Engineer: The target is a Crp-type helix-turn-helix domain protein from Spirochaetia: MNVSGSSGMNAGESRSSDETMLRALKLAGATFLSAVREDSLKRLLSDALFVDLPSNTVIYRPGDKSKMLIVESGEGRMLLDSSDGRRMVVRHFSRGEVIGLVACLGGPVDLTVETIQPVSALLIGDETLNRCASVDPILALELARQCAYRVYGVMEELRSMAFDDVYKRLVRHILKITGNPDRATVARITQQELADSIATSREVVSRSLKKLRESGWLATHPDSPGLIEVKDPQALRAEL

The starting binder is this nanobody: EVQLVESGGGLVQAGGSLRLSCVASGIPGWIGALAWYRQPPGNERDWVATIVGDATNYADSVKGRFTVSRDNAKNTLYLQMNSLEPEDTATYYCWDQFRAIWGQGTLVTVSS

In silico complex, binder last:
Amino acid sequence: MNVSGSSGMNAGESRSSDETMLRALKLAGATFLSAVREDSLKRLLSDALFVDLPSNTVIYRPGDKSKMLIVESGEGRMLLDSSDGRRMVVRHFSRGEVIGLVACLGGPVDLTVETIQPVSALLIGDETLNRCASVDPILALELARQCAYRVYGVMEELRSMAFDDVYKRLVRHILKITGNPDRATVARITQQELADSIATSREVVSRSLKKLRESGWLATHPDSPGLIEVKDPQALRAEL
Amino acid sequence: EVQLVESGGGLVQAGGSLRLSCVASGIPGWIGALAWYRQPPGNERDWVATIVGDATNYADSVKGRFTVSRDNAKNTLYLQMNSLEPEDTATYYCWDQFRAIWGQGTLVTVSS
């Protein structure tokens, strides 16, 4: 029994495309994009693709053309390379975060972006993002707000580097990386990675972590030396 | 420094109601893309609800039962939870997407 209209291409592509759009709408709806009307959001997401990236994969290098990523699952980090070969972890990112937006709007990628754990993310092209923003003032305003808060974050880092001693920079960074509920006041980061993140030596970090663990504000994990667990976040905040 | 502090969790019977609060300190006006997430015991966190300006959006599992709102004068985000089910048992976190900061969480236990 033959059905000449059952080539499958139209039906299969329609169902796969519908399923992808529903998944994309759910993910975007959990972000600042929830302010955008659904018809406009569907236009923004029309060319979006889900990507799966293995652990320890470089997503972007400085100079790359950026695309916007909405992280569905997993963890990664952004790194600044110095001319002397040091790698400073600028920040971590995880589920619910939006990556690469500034470079989509303002120019090429200026940091290395890489995965730590396997990452699933929704990828939105820079051309589509800019086109949609040009005709949707709500989208444009929310993108501008996201950029504005990035600027405030950079200013706080500058203030910290200019005025905070190494101990305060360490405490601030620990609070930042352990505040993720998926990690529940816990982060895995080596002492060298911590040192790079706050522009100091591993030896300084080692001494400071020992002091914080002896104070009881961080948990002691002798069998897991790269594990940071905050026992008393209020005590750490009081040091700032 | 901006801190988010959740409260209002506790033990409640199935079918009951709770209201969670998240207060932002260290900032004169708390605006942005704000959300509630929850982490059931032994599981990854799940998105619950988002509010951006007056726009709200909900996970399918809570739509119609939960309401997110905010009081700008108090720098407070709320989650009103009605018709609670045992599957709603989780630690609930508030999330400020623009600043990339989480609260410490508040535990909600729904008993059958």

Where do they meet?

Analyst: Numbering runs sequentially along each chain, with no antibody scheme. The binder's CDR2 lies against the target's G29 to A35 stretch, and CDR3 reaches from there to a helix carrying target R145, Q146 and Y149. Framework residues also take part, notably around target P181. All structures and binding outcomes here are computer predictions, not measurements.

Engineer: What does G29L in the binder's CDR1 do?

Analyst: It ranks lower than the starting design. The glycine has no steady target contact, and with leucine the binder cannot be placed reliably, so the contacts offer no explanation.

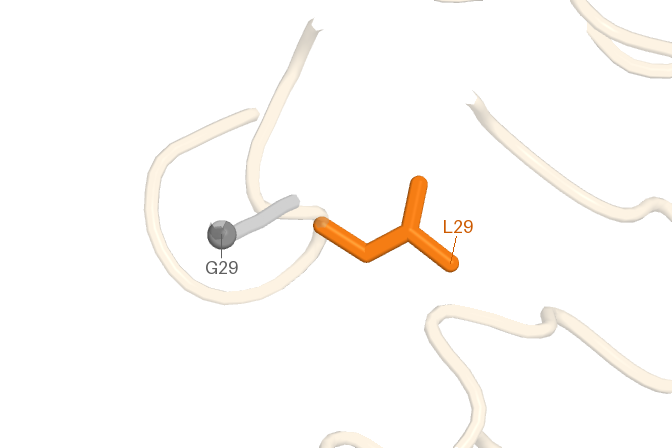
G29L overlaid on the parent's pose, with no target residue near enough to draw; close-ups show old side chains in gray, new ones in orange and the target in blue. Dashes in these pictures mark polar contacts in a single prediction; the text follows the consensus of the predictions, so the two can differ.

Engineer: And F98L in CDR3?

Analyst: The predicted effect is neutral, so the parent stays. Phenylalanine touches target F32, R145, Q146 and Y149. The smaller leucine keeps only Q146 and Y149, and binder N57 loses its hydrogen bond to the target G29 backbone. The aromatic ring appears dispensable.

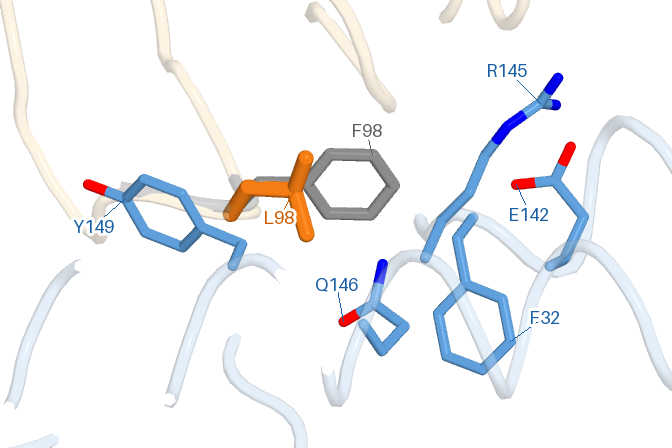
F98L with target F32, R145, Q146 and Y149.

Engineer: What about A100P, in the same loop?

Analyst: It is expected to hurt. Proline reaches target E97, whereas alanine has no steady partner. Binder W47 gains target K26, while binder N57 stops resting against target G29. Proline's rigid backbone may distort the loop enough to outweigh the added contacts.

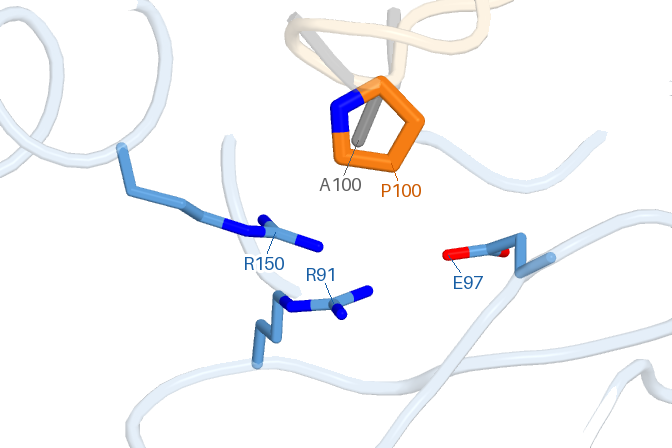
A100P with target R91, E97 and R150.

Engineer: How does Q97F/F98H in CDR3 fare?

Analyst: It is predicted to bind more weakly. Histidine keeps the partners of binder F98 and adds a hydrogen bond to target Q146. At binder position 97, phenylalanine touches target A30 and T31 but gives up glutamine's hydrogen bond to the target F32 backbone. Binder N57 also lets go of target G29. The lost backbone bonds are a plausible cause, though neither mutation is isolated.

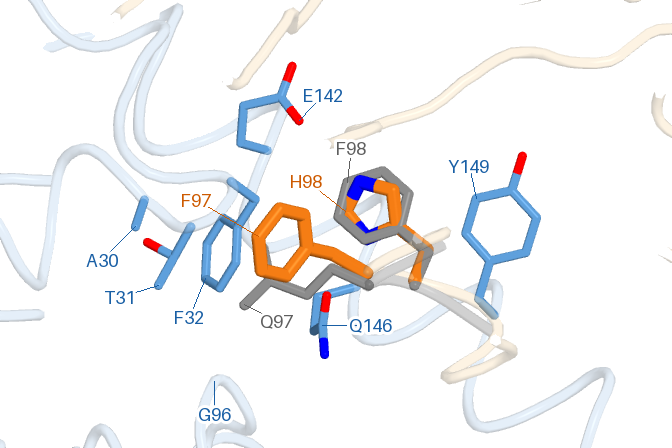
Q97F/F98H with target A30, T31, F32, Q146 and Y149.

Engineer: And Q97E alone?

Analyst: It ranks far lower, with no dependable pose. Glutamate is about glutamine's size, but its charged side chain cannot donate a hydrogen bond. That probably suits the backbone around target T31 and F32 poorly, especially with the target's own acidic E97 nearby.

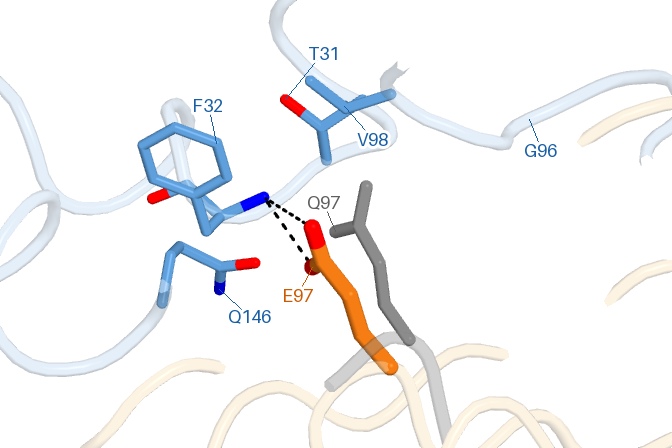
Q97E with target T31, F32, G96 and Q146.

Engineer: What happens with T50I in CDR2?

Analyst: It is expected to help, and this variant becomes the parent. Threonine touches target A30 and hydrogen-bonds to its backbone. Isoleucine gives up that bond but lies against both A30 and T31, suggesting that nonpolar coverage matters more here. Elsewhere, binder E44 gains a salt bridge to target R95 and binder W95 reaches target G96, while binder R45 loses a hydrogen bond to target N180.

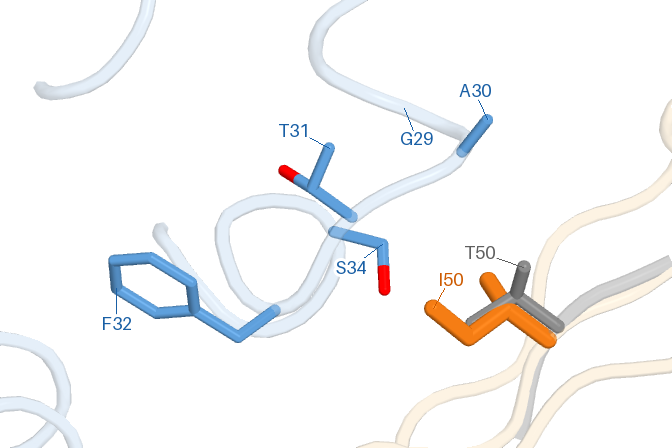
T50I with target G29, A30, T31 and F32.

Engineer: From that parent, what about I50L/W95I?

Analyst: The predicted effect is strongly negative, and the binding position becomes uncertain. In the parent, I50 covers target A30 and T31, and CDR3's W95 lies on the target strand at G96 and E97. Leucine branches differently, and isoleucine lacks tryptophan's broad face. Either change could spoil the fit.

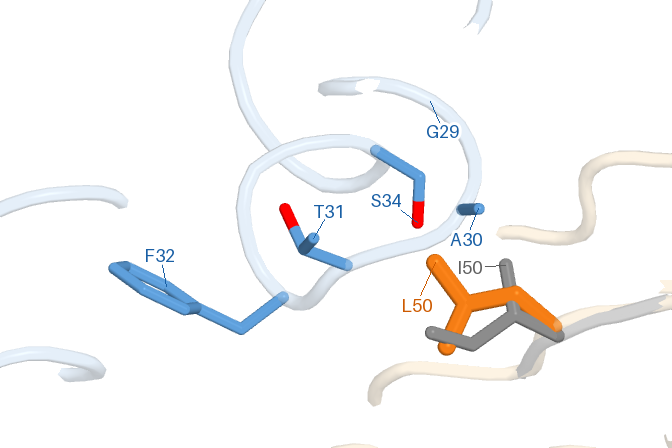
I50L overlaid on the parent's pose, with target A30, T31 and F32.

Engineer: And W95Y/Q97H, both in CDR3?

Analyst: That variant ranks far lower and has no reliable pose. Tyrosine offers the target strand a smaller ring. Histidine may be unable to reproduce the hydrogen bonds that binder Q97 makes in this parent to the backbone of target F32 and G96. The two effects cannot be separated.

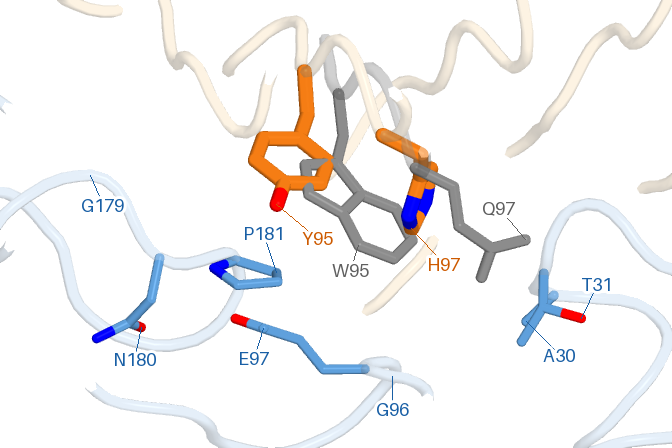
W95Y/Q97H with target T31, G96, E97 and P181.

Engineer: What does G29L/G32P in CDR1 do?

Analyst: It is predicted to bind more tightly, and both mutations carry forward. Neither glycine has a steady contact, nor does the new L29, but P32 sits against target Y149. Binder P28 gains target Y149 and Y152, and binder W30 gains target A148. In exchange, binder I31 loses a backbone hydrogen bond to Y149, and binder F98 leaves target R145. Since G29L alone ranks lower on the starting design, proline is the likelier contributor, perhaps by shaping the loop against the tyrosine ring, but no variant isolates it.

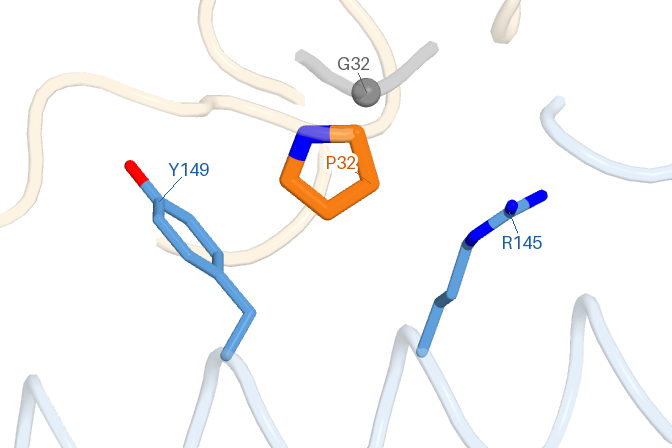
G32P with target R145 and Y149.

Engineer: How about P28T/F98T, spanning CDR1 and CDR3?

Analyst: It ranks higher and becomes the parent. Binder T28 loses proline's contacts with target Y149 and Y152. Binder T98 gives up target F32, keeps Q146 and Y149, reaches R150 and hydrogen-bonds to Q146. A small polar side chain may suit this polar helix face, although the gain belongs to the pair.

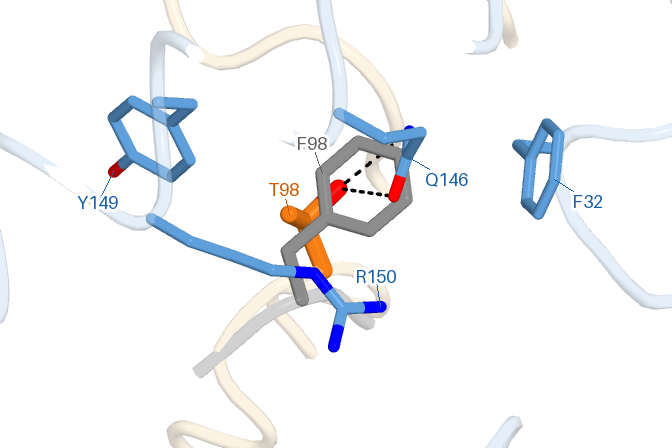
F98T with target F32, Q146, Y149 and R150.

Engineer: And P32Y in CDR1?

Analyst: It is expected to hurt badly. Tyrosine still touches target Y149, but binder D96 no longer nestles against that ring, and binder T98 loses its packing with target Q146 and R150. A new contact between binder E1 and target L240 does not compensate. The bulkier, less constrained residue may unsettle the neighbouring CDR3.

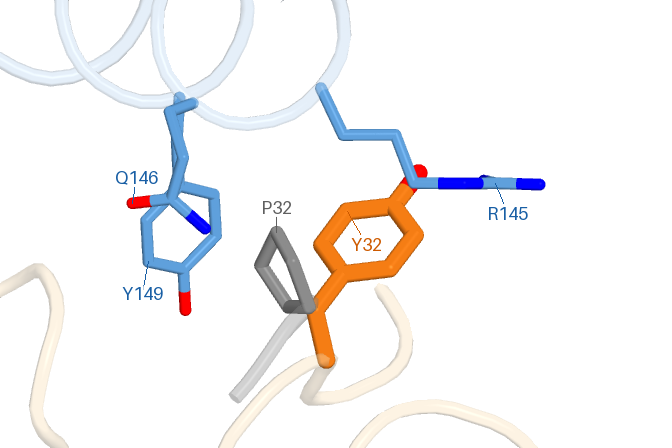
P32Y with target R145, Q146 and Y149.

Engineer: What about R99Y in CDR3?

Analyst: It ranks about level, so the parent keeps arginine. R99 hydrogen-bonds to target Y149 and forms a salt bridge with target E156. Tyrosine instead bonds to the backbone of target Y149, R150 and G153. Both lie against Y149 and G153, though the variant loses binder T98's packing with target Q146. The gains and losses seem to cancel.

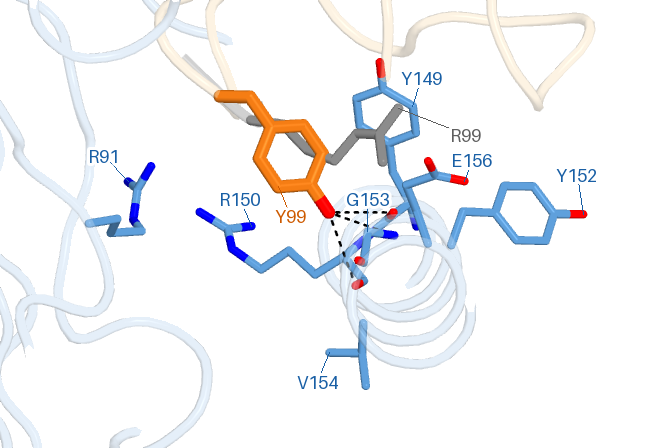
R99Y with target Y149, R150, G153 and E156.

Engineer: How does I31L in CDR1 fare?

Analyst: It is predicted to bind much more weakly. Isoleucine touches target Y149, while leucine finds no lasting contact. Binder D96 also loses its hydrogen bond and packing with Y149, and binder T98 its packing with target Q146. Isoleucine's branch near the backbone may support this whole cluster.

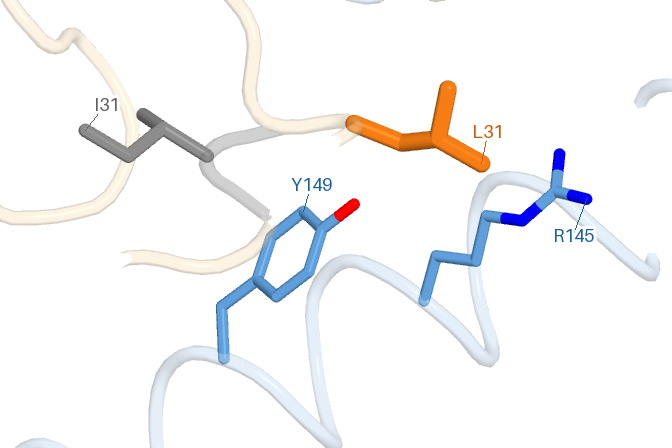
I31L with target R145 and Y149, the parent overlaid on the variant's pose.

Engineer: And I50L/N57S in CDR2?

Analyst: It ranks far lower, with no trustworthy placement. Leucine may fit target A30 and T31 less well, and serine may be too short for asparagine's bond to the target G29 backbone. Both variants containing I50L fall sharply, which casts suspicion on it, but each carries another mutation.

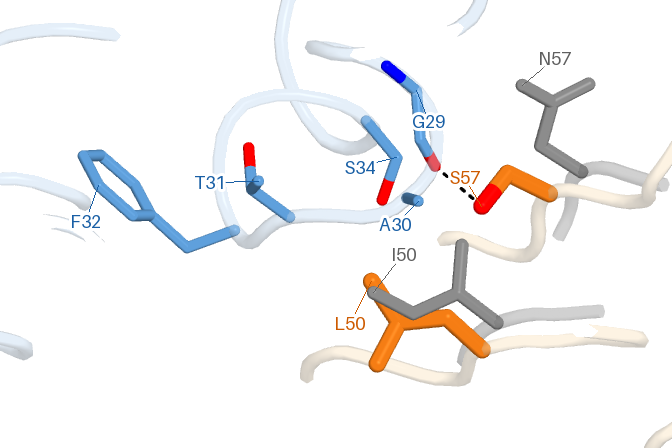
I50L/N57S with target G29, A30, T31 and S34.

Engineer: What does Q97E do on the current parent?

Analyst: The predicted effect is again strongly negative, and no pose is convincing. Glutamine here touches target T31 and bonds to the backbone of target F32 and G96. The same result in different parents suggests that this spot needs the neutral amide.

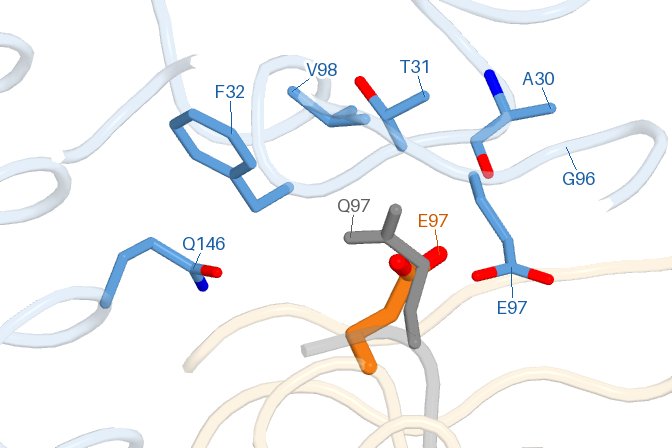
Q97E overlaid on the parent's pose, with target T31, F32, G96 and E97.

Engineer: And P32R/A33V in CDR1?

Analyst: It is expected to hurt considerably. Arginine only grazes target Y149, where proline sits snugly, and valine keeps alanine's contact with target F32. Binder D96 loses its hold on Y149 and binder T98 its packing with target Q146, while binder E1 gains target L240. The resemblance to P32Y points to losing proline, though valine may contribute.

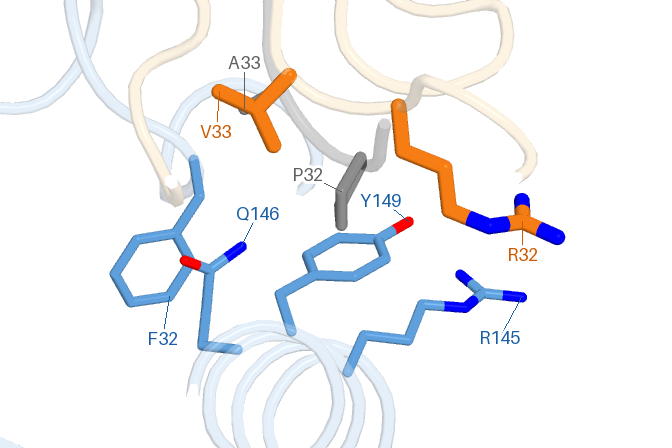
P32R/A33V with target F32, R145, Q146 and Y149.

Engineer: Which design is best overall?

Analyst: The one carrying P28T/G29L/G32P/T50I/F98T ranks far higher than the start and has a confidently predicted interface: EVQLVESGGGLVQAGGSLRLSCVASGITLWIPALAWYRQPPGNERDWVAIIVGDATNYADSVKGRFTVSRDNAKNTLYLQMNSLEPEDTATYYCWDQTRAIWGQGTLVTVSS

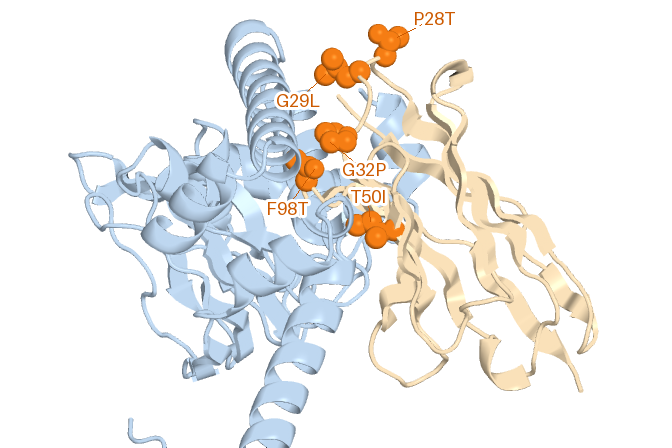
The final complex, with the target pale blue, the binder pale orange and side chains that differ from the start as orange spheres.

Engineer: So what does this target want from a binder?

Analyst: Around target Y149, the predictions favor compact nonpolar side chains, binder I31 and P32, alongside a hydrogen bond from binder D96. Binder position 98 needs no ring, and threonine there can bond to target Q146. Binder position 99 accepts arginine or tyrosine.

Along target G29 to F32, they favor isoleucine at binder position 50 and the neutral amides of binder Q97 and N57 bonding to the target backbone. Binder W95 supplies a broad ring over target G96 and E97, although it and N57 are changed only in paired mutations. Framework E44 and R45 form modelled salt bridges with target R95 and D182, whose importance is untested.

The predictions disfavor an acid at binder position 97, bulky replacements for P32, and proline at 100. They also warn against treating leucine as interchangeable with isoleucine, clearly at binder position 31 and possibly at 50.